# Minibinder mutations against phage baseplate assembly protein V

The target was phage baseplate assembly protein V from Bacteroidia.

Target sequence: MSKELEEIRRKFQGVFGNDGDAVFQAVVTEVNEDEFTCTVRRDEQVDFFDVRLRGLVNADLQGFAFIPRLQSVVLVCRIGKSNELFVCCFTEIDKVIFTDNDLKLVVDLDNIDIKKGDKIAVHVDKEKLEVTNDKVNVLHEGSALTVTAGSTTVKTSTGGVTITRGGSGLKKTLDDMLTAIQALTVPTPHGISGTPVNAAKFAAIQSDLPNYLEG

Starting binder: RRQRMRLTIGNFTLDVERYDDDDDDDDDDRYTYDLNVTVAGEPYSYRITSSDDIAAFDRFLDLFEDEIDAR

Predicted complex (target, then binder):
């Protein structure tokens, strides 16, 4: 009992006494992302709760906030003469958040997300890059870059280019025009003409379209 | 505003909460300490007001030792 009490006395004096450390090293054991606080453990025996992930005391969140990884090492600072603690240095970070009015940036291990207001967004993950303003979407995913506005699509992929809107498209229009040219007839003083003698040249052009147009 | 820590050594667990005393009538910087001790599952609780962390803890130790000795 008295042996344990003396050890507790030493630990308490190291934390709360007039000679208490202004800065100390600890391990993150718990994170409250909603409150921007964490629990840290010092010396495997002392837990500190409600340690601030930001040095600000006001409720409004502006600027950067860092979310430390569980079991990572941090440096913890005391705010002036108070017993309020904050993390002053991080080692491993799971997430970075920046907020300034209607601008929000969130970066974590899997994603990059940027928002400006409620309409403009940028998203990056391991599979795609996507940029939108609620009317026009630009998507890079896999082997394709696609720009979409309503039913209008311009797409570049390894198989070629697509230019479409609704049920209409550039490839279809060119196919139909080349087919119509191959079947072209005109009235003459001697009756209706035959089809063009060089129809095969237009058929050759038509057969080449799939080399660079997908739709 | 409060601050909380927990210290664990063997069978001894000490949970401390400290609150700022915001009394405008007296310009002393005073704190209220709620100290909850568990020894081998037996709970003890203390509330101490002090302007000095060391004095608060020494007062706690005196009270706790007296209670244990009385048993």
């Amino acid at each position: 009992m008295s042996k344990e009490l003396e050890e507790i006395r030493r630990k308490f004096q190291g934390v709360f006494g007039n000679d208490g450390d202004a800065v100390f090293q600890a391990v993150v054991t718990e994170v409250n992302e909603d409150e921007f606080t964490c629990t840290v453990r010092r010396d495997e025996q002392v837990d500190f709760f409600d340690v601030r992930l930001r040095g600000l005391v006001n409720a409004d969140l502006q600027g950067f906030a860092f979310i430390p990884r569980l079991q990572s090492v941090v440096l913890v600072c005391r705010i002036g003469k108070s017993n309020e603690l904050f993390v002053c240095c991080f080692t491993e970070i799971d997430k970075v958040i920046f907020t300034d009015n209607d601008l929000k940036l969130v970066v974590d291990l899997d994603n990059i997300d940027i928002k400006k207001g409620d309409k403009i967004a940028v998203h990056v993950d391991k599979e795609k890059l996507e940029v939108t303003n609620d009317k026009v979407n630009v998507l890079h995913e896999g082997s394709a870059l696609t720009v979409t506005a309503g039913s209008t699509t311009v797409k570049t992929s390894t198989g070629g280019v697509t230019i479409t809107r609704g049920g209409s498209g550039l490839k279809k229009t060119l196919d139909d025009m080349l087919t119509a040219i191959q079947a072209l007839t005109v009235p003459t003083p001697h009756g209706i003409s035959g089809t063009p003698v060089n129809a095969a040249k237009f058929a050759a052009i038509q057969s080449d379209l799939p080399n660079y147009l997908e739709g | 505003r409060r601050q909380r820590m927990r210290l664990t050594i063997g069978n001894f667990t000490l949970d401390v909460e400290r609150y700022d005393d915001d009394d405008d009538d007296d310009d002393d910087d005073r704190y209220t300490y709620d100290l909850n001790v568990t020894v081998a599952g037996e709970p003890y609780s203390y509330r101490i007001t002090s302007s000095d962390d060391i004095a608060a803890f020494d007062r706690f130790l005196d009270l706790f030792e007296d209670e244990i000795d009385a048993r």

All structures and binding outcomes were predicted by computation rather than measured.

## Gln3 to Asn and Ile54 to Thr

Binder Gln3 lay against target Asn83 and hydrogen-bonded to its backbone, while binder Ile54 grazed target Gln13 and Gly17. With both mutations present, the predicted hold stayed about the same, and the starting design remained the incumbent. Asn3 lost the hydrogen bond, but binder Asp53 gained one to Asn83, possibly compensating.

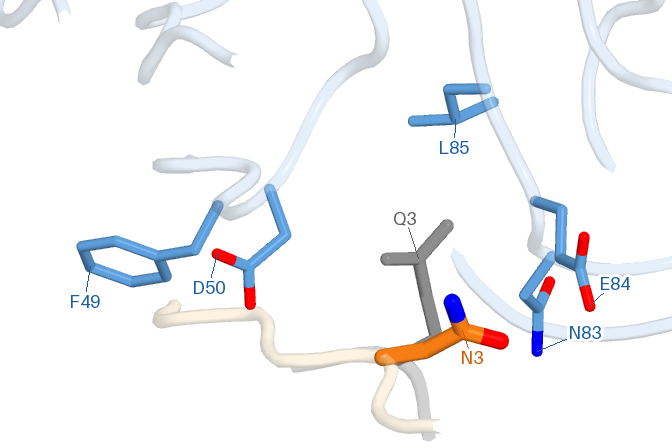
Gln3 to Asn near target Asn83 and Glu84, with the old side chain gray, the new one orange and target residues blue. Here and below, any dashes link polar atoms that lie close in one sampled model; the discussion ignores those that don't recur across predictions.

## Arg4 to Ile and Arg6 to Asp

Binder Arg4 and Arg6 both rested on target Phe49 and paired backbone to backbone with target Phe49 and Asp47, respectively. So mutated, the design was predicted to bind less readily than the incumbent. It could not be placed reliably, so repulsion between binder Asp6 and target Asp47 was only a possible cause.

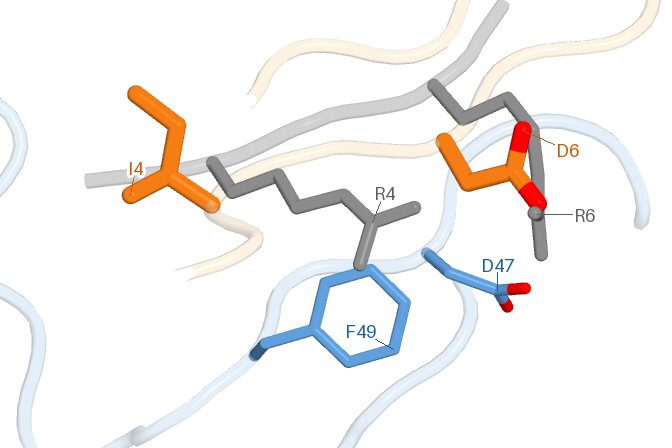
Arg4 to Ile and Arg6 to Asp, with target Asp47 and Phe49.

## Arg1 to Leu and Arg4 to Glu

Binder Arg1 formed a salt bridge with target Glu84, and binder Arg4 lay on target Phe49. In this binder, the mutations reduced predicted binding and were dropped. No dependable arrangement emerged. Removing positive charge near acidic target residues may have been costly.

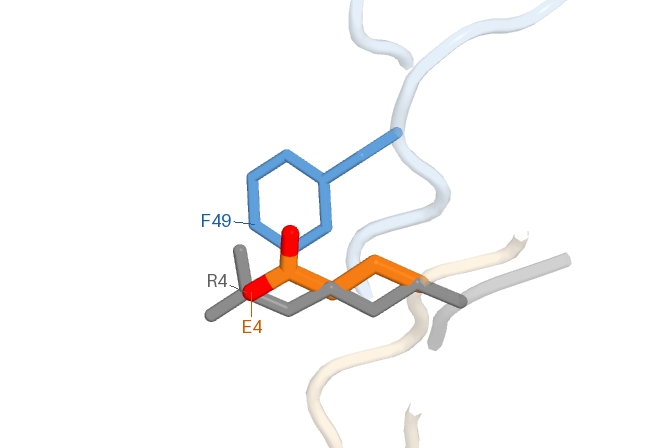
Arg4 to Glu, with target Phe49.

## Glu65 to Gln

Glu65, in the binder's helix, touched target Leu5. What the mutation produced was essentially unaltered predicted binding, and it was not retained. Gln65 kept the contact, suggesting that charge mattered little there.

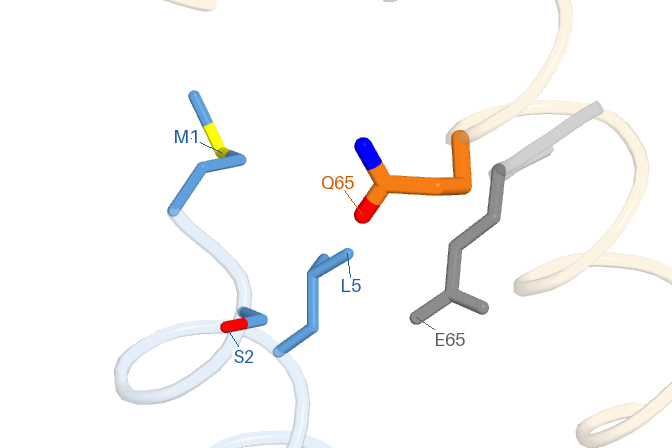
Glu65 to Gln, with target Met1, Ser2 and Leu5.

## Gln3 to Asn and Arg6 to Asn

Binder Gln3 met target Asn83, and binder Arg6 met target Asp47 and Phe49. With both asparagines present, the modelled hold loosened, and the incumbent stood. The binder's placement was uncertain. Because Asn3 had been tolerated earlier, losing Arg6 seemed the likelier cause.

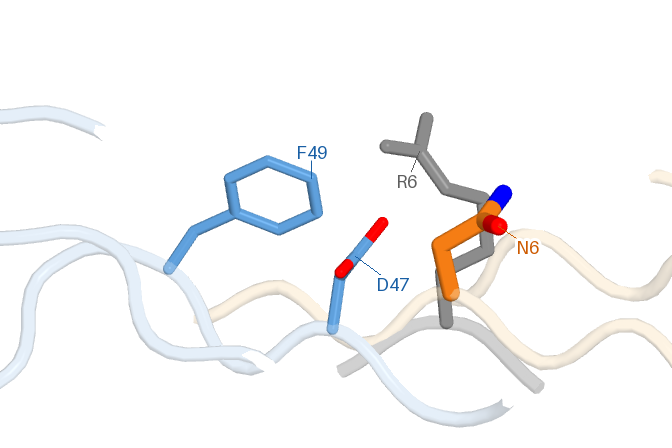
Arg6 to Asn, with target Asp47 and Phe49.

## Arg2 to Gln and Arg6 to Lys

Binder Arg2 brushed target Asp50, while binder Arg6 leaned on target Phe49. Carrying these mutations, the design was expected to bind less readily and was set aside. Lys6 preserved the arginine's contacts, and Gln2 made no lasting ones. Either the lost charge or lysine's poorer stacking on an aromatic ring could have contributed.

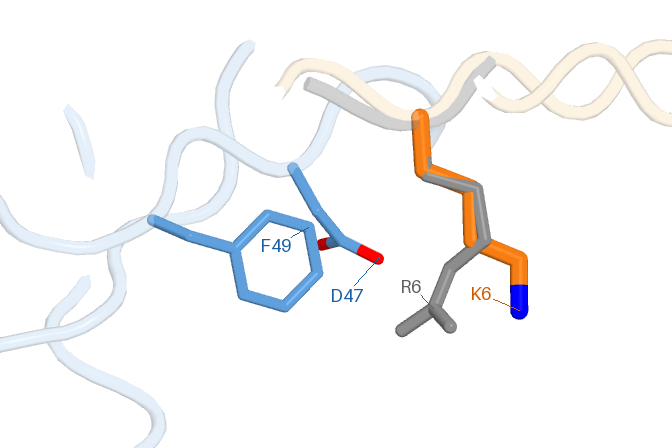
Arg6 to Lys, with target Asp47 and Phe49.

## Ile9 to Val

Binder Ile9 sat against Glu7 and Ile8 of the target helix. Here the mutation did not appreciably alter predicted binding, so Ile9 stayed. Val9 kept both contacts and added target Glu4, so a smaller branched side chain apparently sufficed.

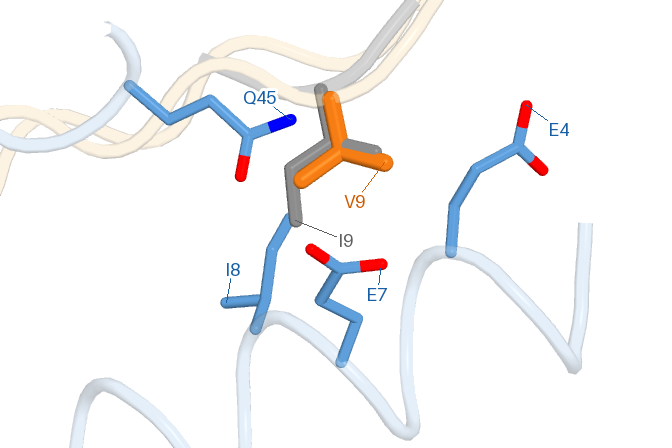
Ile9 to Val, with target Glu4, Glu7 and Ile8.

## Arg1 to Ser and Phe12 to Ile

Binder Arg1 paired with target Glu84, and Phe12, on the binder's second strand, covered target Met1, Leu5 and Ile8. What these mutations produced was tighter predicted binding, and the design became the incumbent. Ser1 made a backbone hydrogen bond to target Asn83, and Ile12 met target Glu4 and Ile8. Isoleucine may have fitted the helix better, although neither mutation was tested alone.

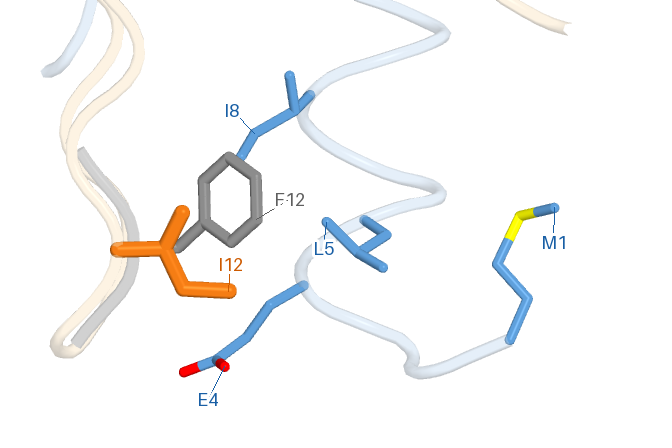
Phe12 to Ile, with target Met1, Glu4, Leu5 and Ile8.

## Leu7 to Ile and Tyr31 to Gln

Binder Leu7 contacted target Ile8 and Val46, while Tyr31, on the binder's third strand, skimmed target Lys81 and Asn83. With both mutations present, the predicted hold tightened, and both were carried forward. Ile7 additionally reached target Lys11 and Phe12, Gln31 hydrogen-bonded to Asn83, and binder Arg4 gained a salt bridge with target Asp50. Fuller packing, the new polar contacts or both could have helped.

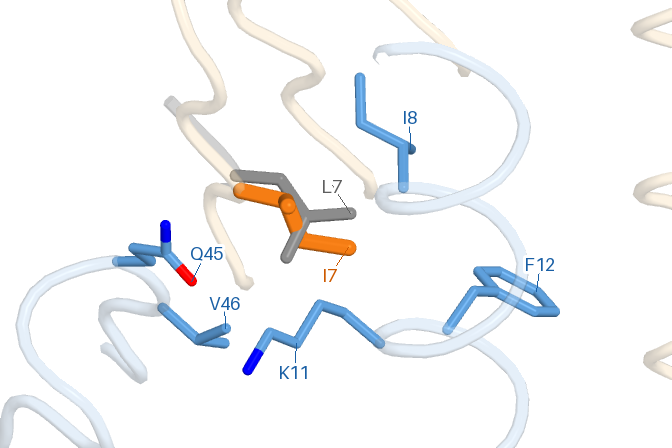
Leu7 to Ile, with target Ile8, Lys11, Phe12 and Val46.

## Arg2 to Gln and Asp58 to Trp

Binder Arg2 scarcely reached target Asn83, whereas Asp58, in the binder's helix, formed a salt bridge with target Arg9. Thus altered, the design was predicted to bind less readily and was discarded. Trp58 rested on Arg9, Gln2 found no stable partner, and binder Arg4 lost its bridge to target Asp50. The new packing probably could not replace the lost charge pairing.

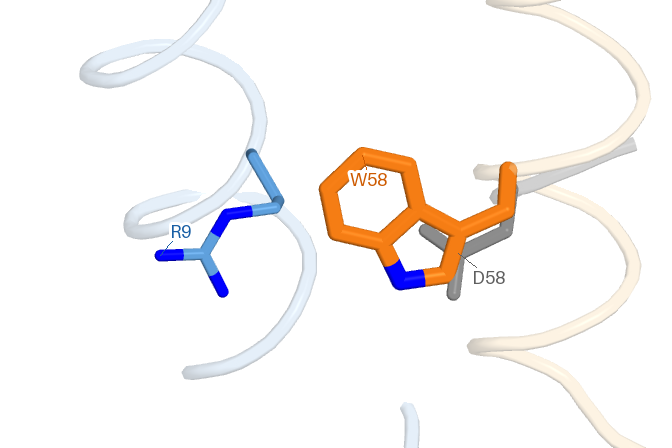
Asp58 to Trp, with target Arg9.

## Ser1 to Asn and Arg4 to Gln

Binder Ser1 hydrogen-bonded to target Asn83, and binder Arg4 engaged target Phe49 and Asp50. In this binder, the pair reduced computed binding, leaving the incumbent unchanged. Asn1 made only glancing contacts, and Gln4 held Phe49 but lacked the salt bridge. Either loss could have accounted for the decline.

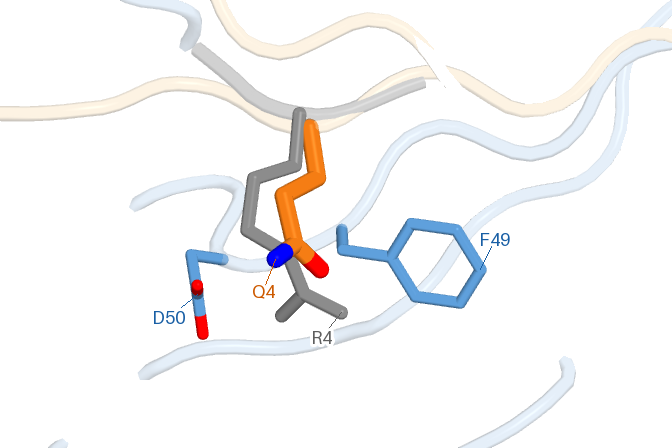
Arg4 to Gln, with target Phe49 and Asp50.

## Phe57 to Val

Phe57, in the binder's helix, spanned target Ile8, Arg9 and Phe12. The mutation produced weaker predicted binding and was rejected. Val57 reached only target Phe12, suggesting that it was too small to cover this face of the helix.

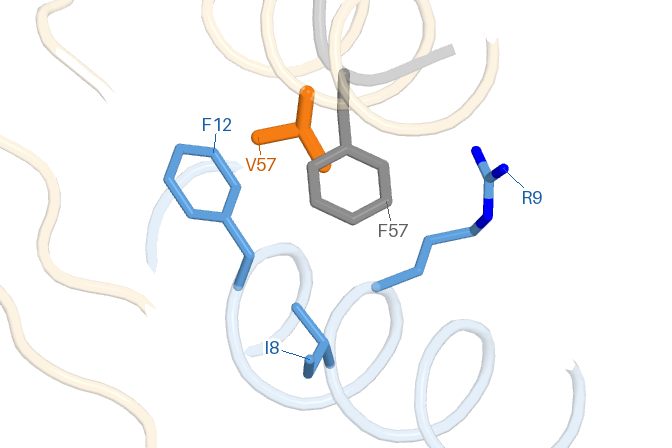
Phe57 to Val, with target Ile8, Arg9 and Phe12.

## Gln3 to Tyr and Thr8 to His

Binder Gln3 touched target Phe16, Asn83 and Leu85, and binder Thr8 paired with the backbone of target Gln45. With these mutations present, the expected hold loosened, and neither was kept. Tyr3 retained only Phe16, while His8 kept the pairing and added a hydrogen bond to target Asp47. Binder Arg4 lost its salt bridge, so the bulkier rings may have disturbed the surrounding fit.

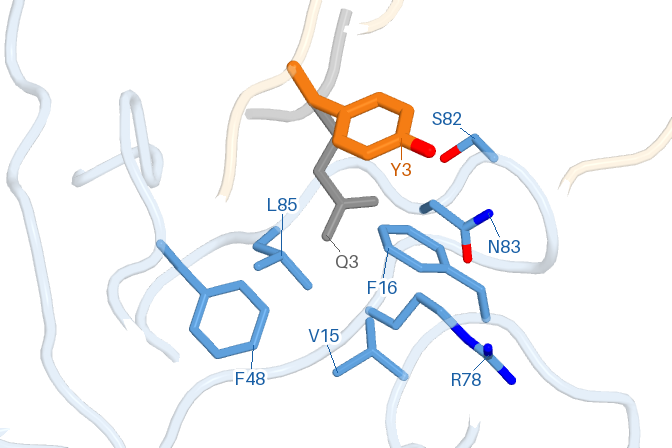
Gln3 to Tyr, with target Phe16, Asn83 and Leu85.

## Ile54 to Phe

Binder Ile54 lay against target Phe12, Gln13 and Gly17. Bearing phenylalanine, the design was predicted to bind less readily, and the incumbent stood. Phe54 lost contact with target Phe12, perhaps because the flat ring could not settle where the branched chain had.

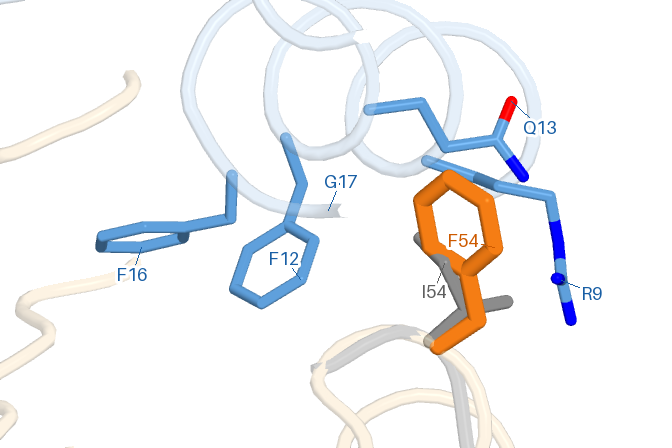
Ile54 to Phe, with target Phe12, Gln13 and Gly17.

## Gln3 to Leu

Binder Gln3 sat among target Phe16, Asn83 and Leu85. In this binder, leucine boosted predicted binding and was adopted. Leu3 touched Phe16 and Asn83, so added contacts did not explain the gain. A compact nonpolar side chain may have been easier to bury beside Phe16 than an amide or a bulky tyrosine.

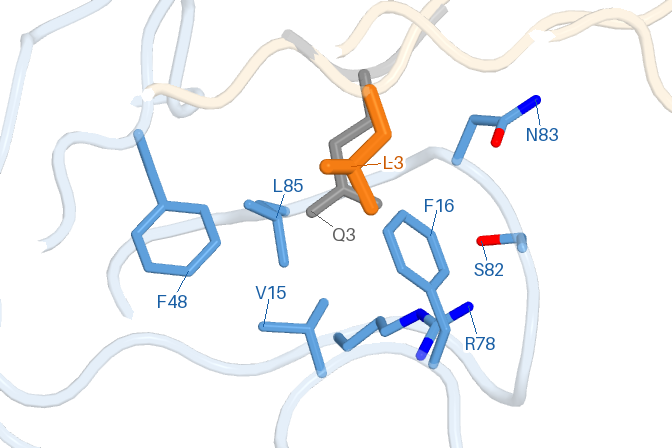
Gln3 to Leu, with target Phe16, Asn83 and Leu85.

## Combined mutations

The best design carried Arg1 to Ser, Gln3 to Leu, Leu7 to Ile, Phe12 to Ile and Tyr31 to Gln. It was predicted to bind far better than the starting design, with a confidently modelled interface.

Final binder: SRLRMRITIGNITLDVERYDDDDDDDDDDRQTYDLNVTVAGEPYSYRITSSDDIAAFDRFLDLFEDEIDAR

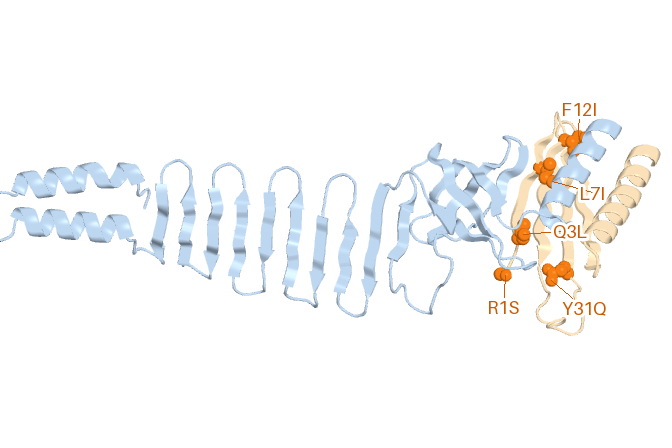
The final complex, with the target pale blue, the binder pale orange and mutated side chains as orange spheres.

## What the predictions favored

The predictions favored a binder strand whose positions 4, 6 and 8 paired with the backbone of target Phe49, Asp47 and Gln45. Arginine appeared preferable at 4 and 6: every design replacing either fared worse, although each carried a second mutation.

The target helix, notably Leu5, Ile8, Phe12 and Phe16, favored nonpolar partners. The binder supplied moderately sized Leu3, Met5, Ile7, Ile12 and Ile54, and a large ring at Phe57. Its polar contacts joined binder Arg4 to target Asp50, binder Asp58 to target Arg9, and binder Arg18 and Gln31 to target Asn83.

Binder positions 9 and 65 tolerated conservative changes. The predictions disfavored valine at 57, phenylalanine at 54 and, on evidence from paired mutations only, bulky aromatics at 3 or 58.